The target is a HEAT repeat-containing protein from Actinomycetes, and the sequence used here may be just one domain of it. The site is a largely helical surface that mixes aromatic and charged side chains. A 71-residue minibinder meets it with its second and third helices.

Target sequence: MTGPEFDECDCPENVDASLDRAEPGAGPALLWLVLDESHPAAVVLPRIKRGLRSRDPQTRANALQSLGHFGRLHREIDDESLALLRIALHDRTVLGGYQLRGYADNAAGDIGSFVPRHRLPRWLRRRHAGPWRPRPLRR

Starting binder: MTIEEKFDKLGKQIKELKKDHPSREVQQIEIQYNDQYKQFLKNGGVSPSTEKKFEKLVEYLQEKIRRVEEQ

The two are predicted to dock like this:
Amino acid sequence: MTGPEFDECDCPENVDASLDRAEPGAGPALLWLVLDESHPAAVVLPRIKRGLRSRDPQTRANALQSLGHFGRLHREIDDESLALLRIALHDRTVLGGYQLRGYADNAAGDIGSFVPRHRLPRWLRRRHAGPWRPRPLRR
Amino acid sequence: MTIEEKFDKLGKQIKELKKDHPSREVQQIEIQYNDQYKQFLKNGGVSPSTEKKFEKLVEYLQEKIRRVEEQ
């Protein structure tokens, strides 16, 4: 009998074990941890930061997705996470036809939309409200 | 609707959204959709808990699409 590829338990200990062992399922496990919504920020955010530092591009991509969800669900962020996000916004590593900075861009958008602006650095506030984005002509 | 049908509907919506509202925001939605759909095809139907998590991701993408359409 084959079990699931990633742990059905949304527990922090399973995420830790997956990260410790550099398992292929570490990224999805991290994503499920944040989406469970039963865990406080102090439990979730440290594990997201571990994922953001992973040498595995898939784990980093899932950690960026998790960071965006964290900002949306918890409406907070810390300086270390913002620094890691800023680095990822310049990460040209390719995963599945997309660059990691695309995942970072999405996370930045979520954080800019849901985290109170007074907690956001100037570089992120400008990026979120930046009119220079390529857009169809509206006028 | 089954979770698979919801993903199919999302794909069609994103395709139309790209035609009607080409933007960085729509590209971000597409990136997330493609990643989540790949994960669903790999792991969907394994357990009710796993499928519930994919439902949460579908809802998230639906909200992002709605926000673009309301702009």

Every structure and every verdict on binding here comes from computation, not from experiment. Each mutant carries one swap in the binder and is compared with the incumbent, the best design up to that point.

## Mutant 1

What does Q28->R do in the binder's second helix?

Result: It is expected to hurt. The binder's Q28 hydrogen-bonds to the target's D105 and rests against D105 and N106. Arginine forms a salt bridge with D105 and touches G102, but leaves N106. A compact, neutral amide may fit here better than a long, charged side chain.

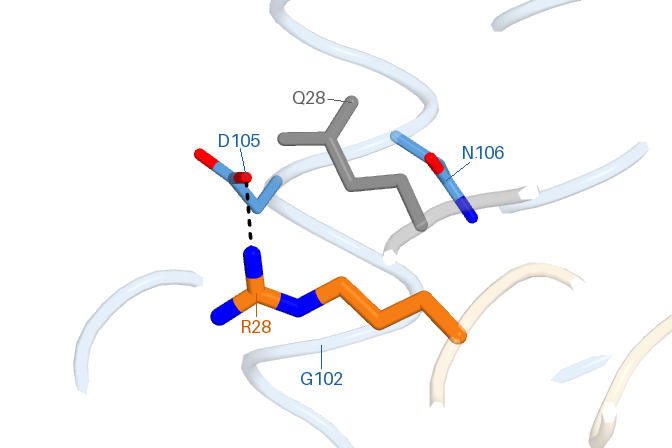
Q28->R near the target's G102, D105 and N106, with the old side chain gray, the new one orange and target residues blue. Dashes in these pictures mark polar contacts in a single prediction; the text goes by what most predictions agree on, which may be fewer bonds.

## Mutant 2

How does K64->R, in helix 3, compare?

Result: The mutant ranks lower. Lysine makes a hydrogen bond to the target's N106 and a salt bridge with D110, while arginine keeps only the hydrogen bond. The charge is unchanged, so the broader tip of arginine probably fails to position it for D110.

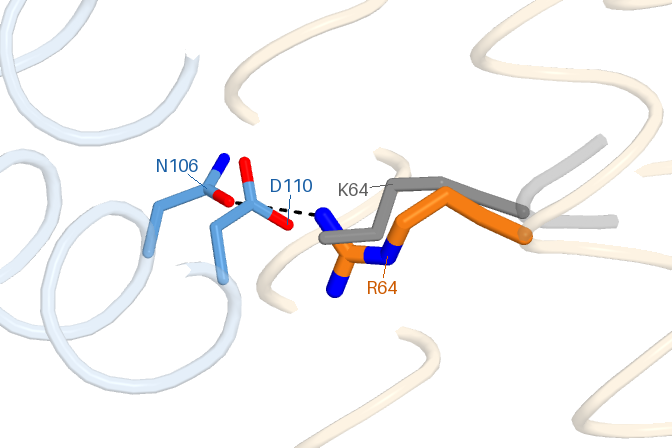
K64->R beside the target's N106 and D110.

## Mutant 3

What follows from I31->F, in helix 2?

Result: It outperforms the incumbent in silico by a wide margin and is carried forward. Isoleucine lies against the target's Y98, G102 and Y103. Phenylalanine holds these and also reaches N106 and L137, which suggests that a longer hydrophobic group fills the patch more fully.

The binder also repositions. Its P22 and Q27 meet the target's W132 and its R24 bonds to the P131 backbone, while K64 gives up its bond to N106.

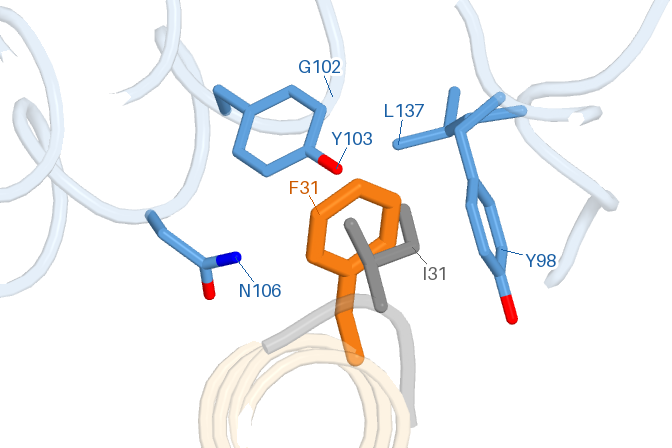
I31->F among the target's Y98, G102, Y103, N106 and L137.

## Mutant 4

How does the design take K53->F, in helix 3?

Result: This mutant is superior by the score and becomes the incumbent. Lysine bonds to the backbone of the target's E5, pairs with D10 and leans on W32. Phenylalanine gives up the polar links and nestles among F6, L31, W32 and L35. Covering this greasy cluster seems to be worth more than an exposed salt bridge.

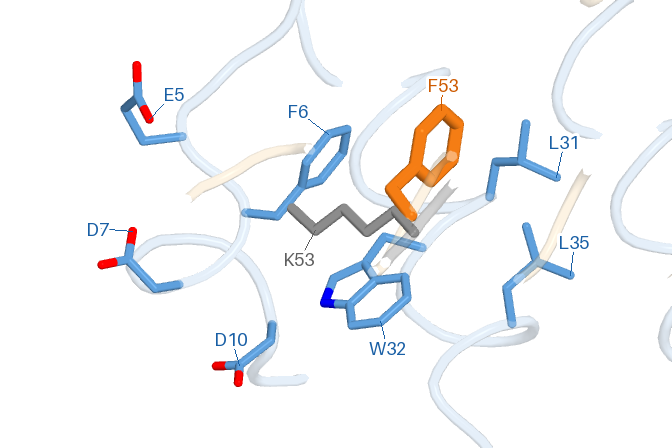
K53->F with the target's E5, F6, D7, D10, L31, W32 and L35.

## Mutant 5

Does S49->K, also in helix 3, alter the ranking?

Result: The ranking is about level, so serine stays. It only grazes the target's E5, F6 and D7. Lysine bonds to the F6 backbone, lies along F6, D7 and W32, and forms a salt bridge with D10. These additions bring no predicted gain, perhaps because ordering a flexible side chain offsets them.

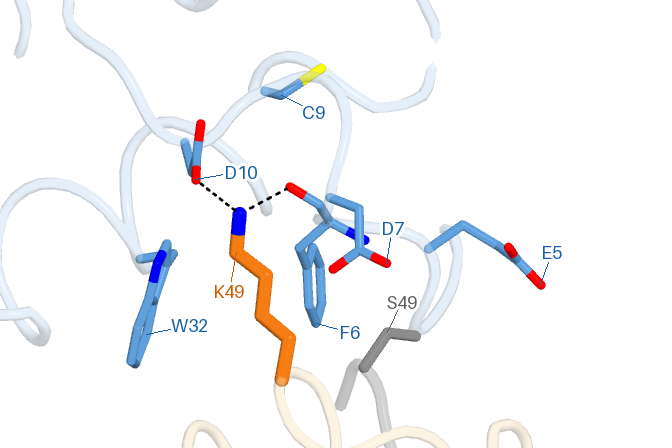
S49->K near the target's E5, F6, D7, C9, D10 and W32.

## Mutant 6

What happens with D35->V, in helix 2?

Result: The score hardly moves, and aspartate is retained. Its hydrogen bonds to the target's Q65 and Y103 give way to nonpolar contact with Y98 and Y103, while the binder's Q32 takes over the bond to Q65. The trade appears to be even.

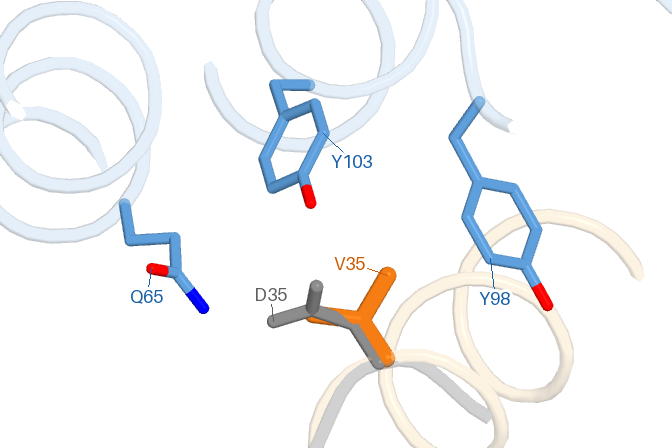
D35->V beside the target's Q65, Y98 and Y103.

## Mutant 7

Does Q39->M, further along helix 2, make a difference?

Result: By the model, binding is about as likely as before, and the swap is dropped. Glutamine has no lasting contact with the target, and methionine merely brushes its L31 and N62, probably burying too little surface to count.

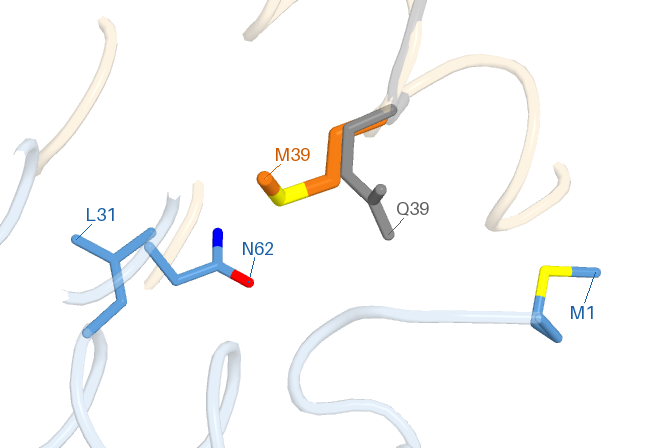
Q39->M near the target's M1, L31 and N62.

## Mutant 8

How does Q28->K fare?

Result: It ranks far lower. In the incumbent, Q28 hydrogen-bonds to both the backbone and the side chain of the target's D105. Lysine replaces these bonds with a salt bridge and still touches N106. Nearby, the binder's R24 loses its bonds to the R127 and P131 backbones, and Q27 its bond to W132. As with arginine, a long cation seems a poor fit, even beside an acid.

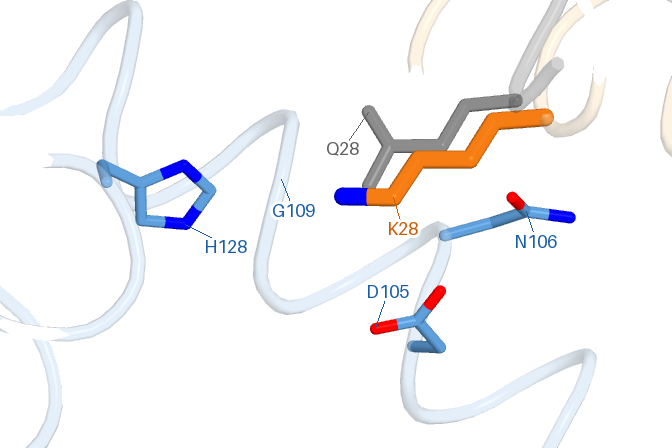
Q28->K with the target's D105, N106, G109 and H128.

## Mutant 9

What is the effect of K56->Y, in helix 3?

Result: The mutant underperforms in silico. Lysine rests on the target's L35 and forms a salt bridge with E37. Tyrosine contacts W32, L35 and D36 but cannot make that ion pair. At this acidic edge of the hydrophobic cluster, charge apparently matters more than a ring.

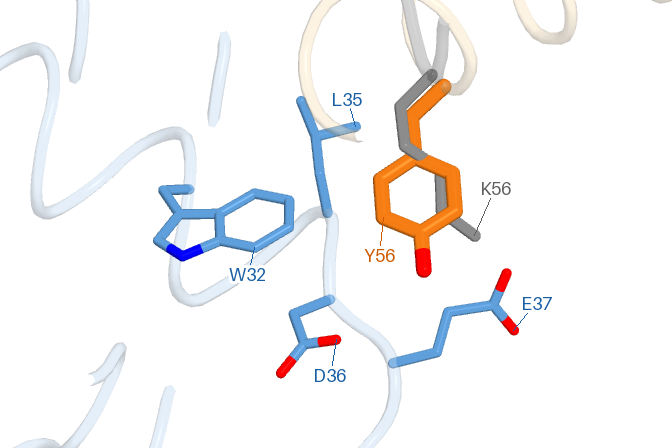
K56->Y beside the target's W32, L35, D36 and E37.

## Mutant 10

What comes of E25->R, a charge reversal in helix 2?

Result: It ties with the incumbent, which stays. Glutamate makes no regular contact, whereas arginine lies against the target's H128 and bonds to its backbone. However, the binder's R24 loses its bond to R127 and Q28 slips off N106, so gains and losses may cancel.

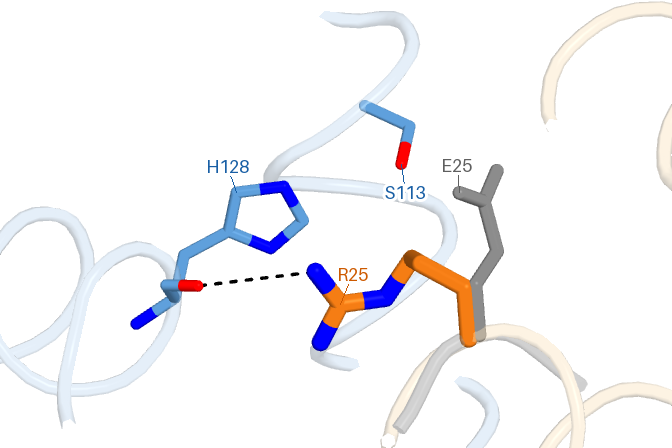
E25->R near the target's S113 and H128.

## Mutant 11

Does Y37->F, in helix 2, change the prediction?

Result: It is expected to be neutral and is not adopted. Neither ring engages the target consistently, so removing the hydroxyl leaves the interface much as it was.

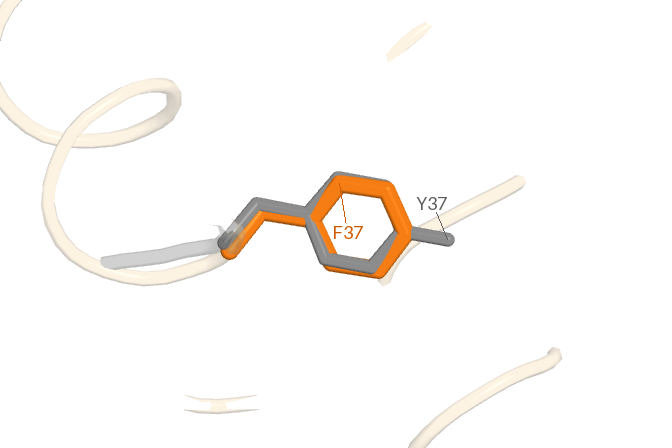
Y37->F, with no target residue near enough to draw.

## Mutant 12

Where does Q28->N rank?

Result: It ranks alongside the incumbent, and glutamine remains. Asparagine loses the bond to the backbone of the target's D105, but still bonds to that side chain and touches N106. Set against arginine and lysine, this suggests that the position prefers a modest, neutral amide.

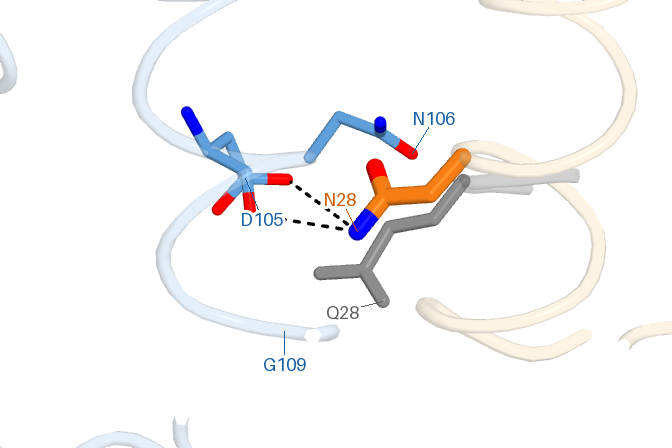
Q28->N beside the target's D105, N106 and G109.

## Mutant 13

How does F31->M compare?

Result: The two are comparable by the score, so phenylalanine stays. Methionine covers the same target residues: Y98, G102, Y103 and L137. The earlier gain over isoleucine therefore seems to depend on hydrophobic reach more than on an aromatic ring.

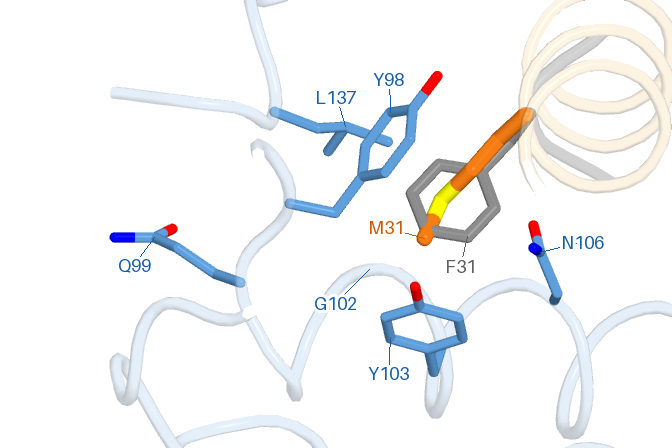
F31->M among the target's Y98, Q99, G102, Y103, N106 and L137.

## Mutant 14

What does R67->F do, late in helix 3?

Result: The mutant is less likely to bind, by the model. Arginine lies against the target's F114, but the replacement ring finds no stable partner. Across the interface, the binder's R24 loses its bond to P131 and Q27 leaves W132. Arginine's length and flexibility may be what let it reach F114.

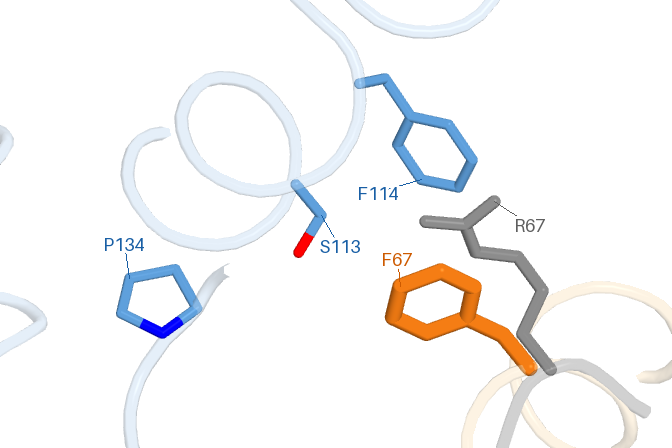
R67->F near the target's S113, F114 and P134.

## Mutant 15

What happens with R24->A, early in helix 2?

Result: It is inferior by the score. Arginine donates hydrogen bonds to the backbone of the target's R127, H128 and P131, and rests on W132. Alanine keeps only the W132 contact. The binder moves, with Q27 leaving W132 and Q28 losing its bond to the D105 backbone. Arginine probably anchors this end of the helix.

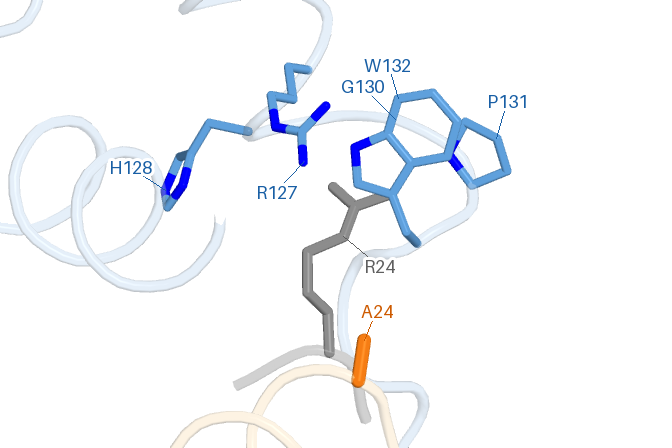
R24->A with the target's R127, H128, G130, P131 and W132.

## Mutant 16

And what about R24->E?

Result: This swap is also expected to hurt. Glutamate only skims the target's R127 and R135, and the binder's Q27 again leaves W132. An acid might seem suited to an arginine-rich stretch, but a carboxylate cannot donate hydrogen bonds to backbone carbonyls. The loss of those bonds plausibly explains both mutants at this position.

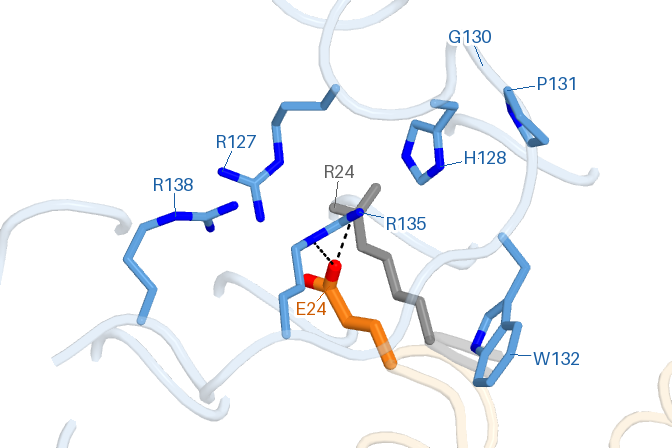
R24->E with the target's R127, H128, G130, P131, W132, R135 and R138.

## Mutant 17

How does the design respond to Q32->I, in helix 2?

Result: It underperforms heavily in silico. Glutamine has only light contact with the target's Q65, H69 and N106, whereas isoleucine presses against N106. The binder settles differently, and its R24 loses W132 and the backbone bonds to R127 and P131, pairing with D105 instead. A branched hydrophobe may sit badly on this polar spot, though the local contacts alone do not explain so large a drop.

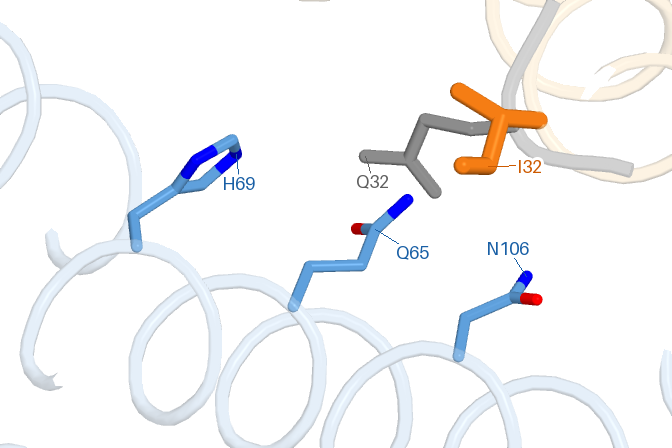
Q32->I beside the target's Q65, H69 and N106.

## Mutant 18

What does shortening a side chain with Q27->N do?

Result: The ranking is essentially unchanged, and glutamine is kept. It touches the target's W132 and hydrogen-bonds to both W132 and the R135 backbone, while asparagine holds none of these contacts. They appear dispensable, although a new salt bridge from the binder's R24 to D105 may compensate.

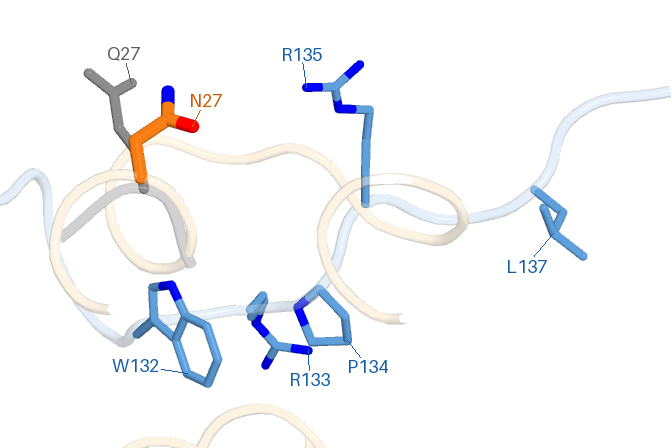
Q27->N near the target's W132, R133, P134, R135 and L137.

## Mutant 19

Does N34->M, in helix 2, move the score?

Result: It performs much like the incumbent and is not taken up. Both side chains only graze the target's Y98, so the more hydrophobic one seems to find little to bury.

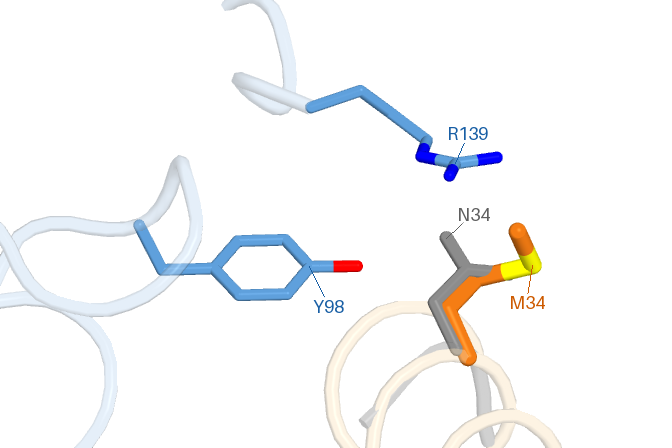
N34->M near the target's Y98 and R139.

## The resulting design

The best design overall is mutant 4, which carries I31->F + K53->F. It ranks far higher than the starting binder, and its interface is predicted with confidence.

Final binder: MTIEEKFDKLGKQIKELKKDHPSREVQQIEFQYNDQYKQFLKNGGVSPSTEKFFEKLVEYLQEKIRRVEEQ

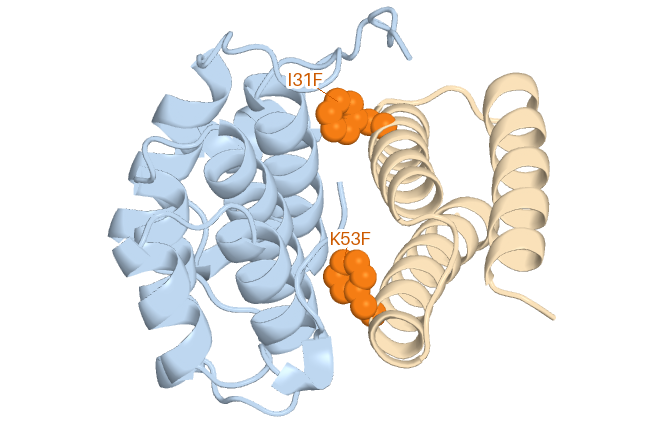
The final complex, with the target pale blue, the binder pale orange and the side chains that differ from the start shown as orange spheres.

## What this target wants

The predictions favor filling two hydrophobic patches. Binder position 31 needs a long nonpolar side chain, phenylalanine or methionine, spanning the target's Y98, G102, Y103 and L137. Position 53 does well with phenylalanine against the target's F6, L31, W32 and L35.

Around these patches, the model prefers particular polar side chains on the binder: arginine at 24 for the backbone of the target's R127, H128 and P131, a neutral amide at 28 for D105, lysine at 56 for E37, lysine at 64 for D110, and arginine at 67 for F114. Glutamine is best left at 32. The binder's Y60 contacts the target's H69, R72 and D110, but is never varied, so its importance is untested.

The swaps tried at binder positions 25, 27, 34, 35, 37, 39 and 49 are predicted to matter little, even when they add contacts. The predictions argue against long cations at 28, isoleucine at 32, alanine or glutamate at 24, arginine at 64, tyrosine at 56 and phenylalanine at 67.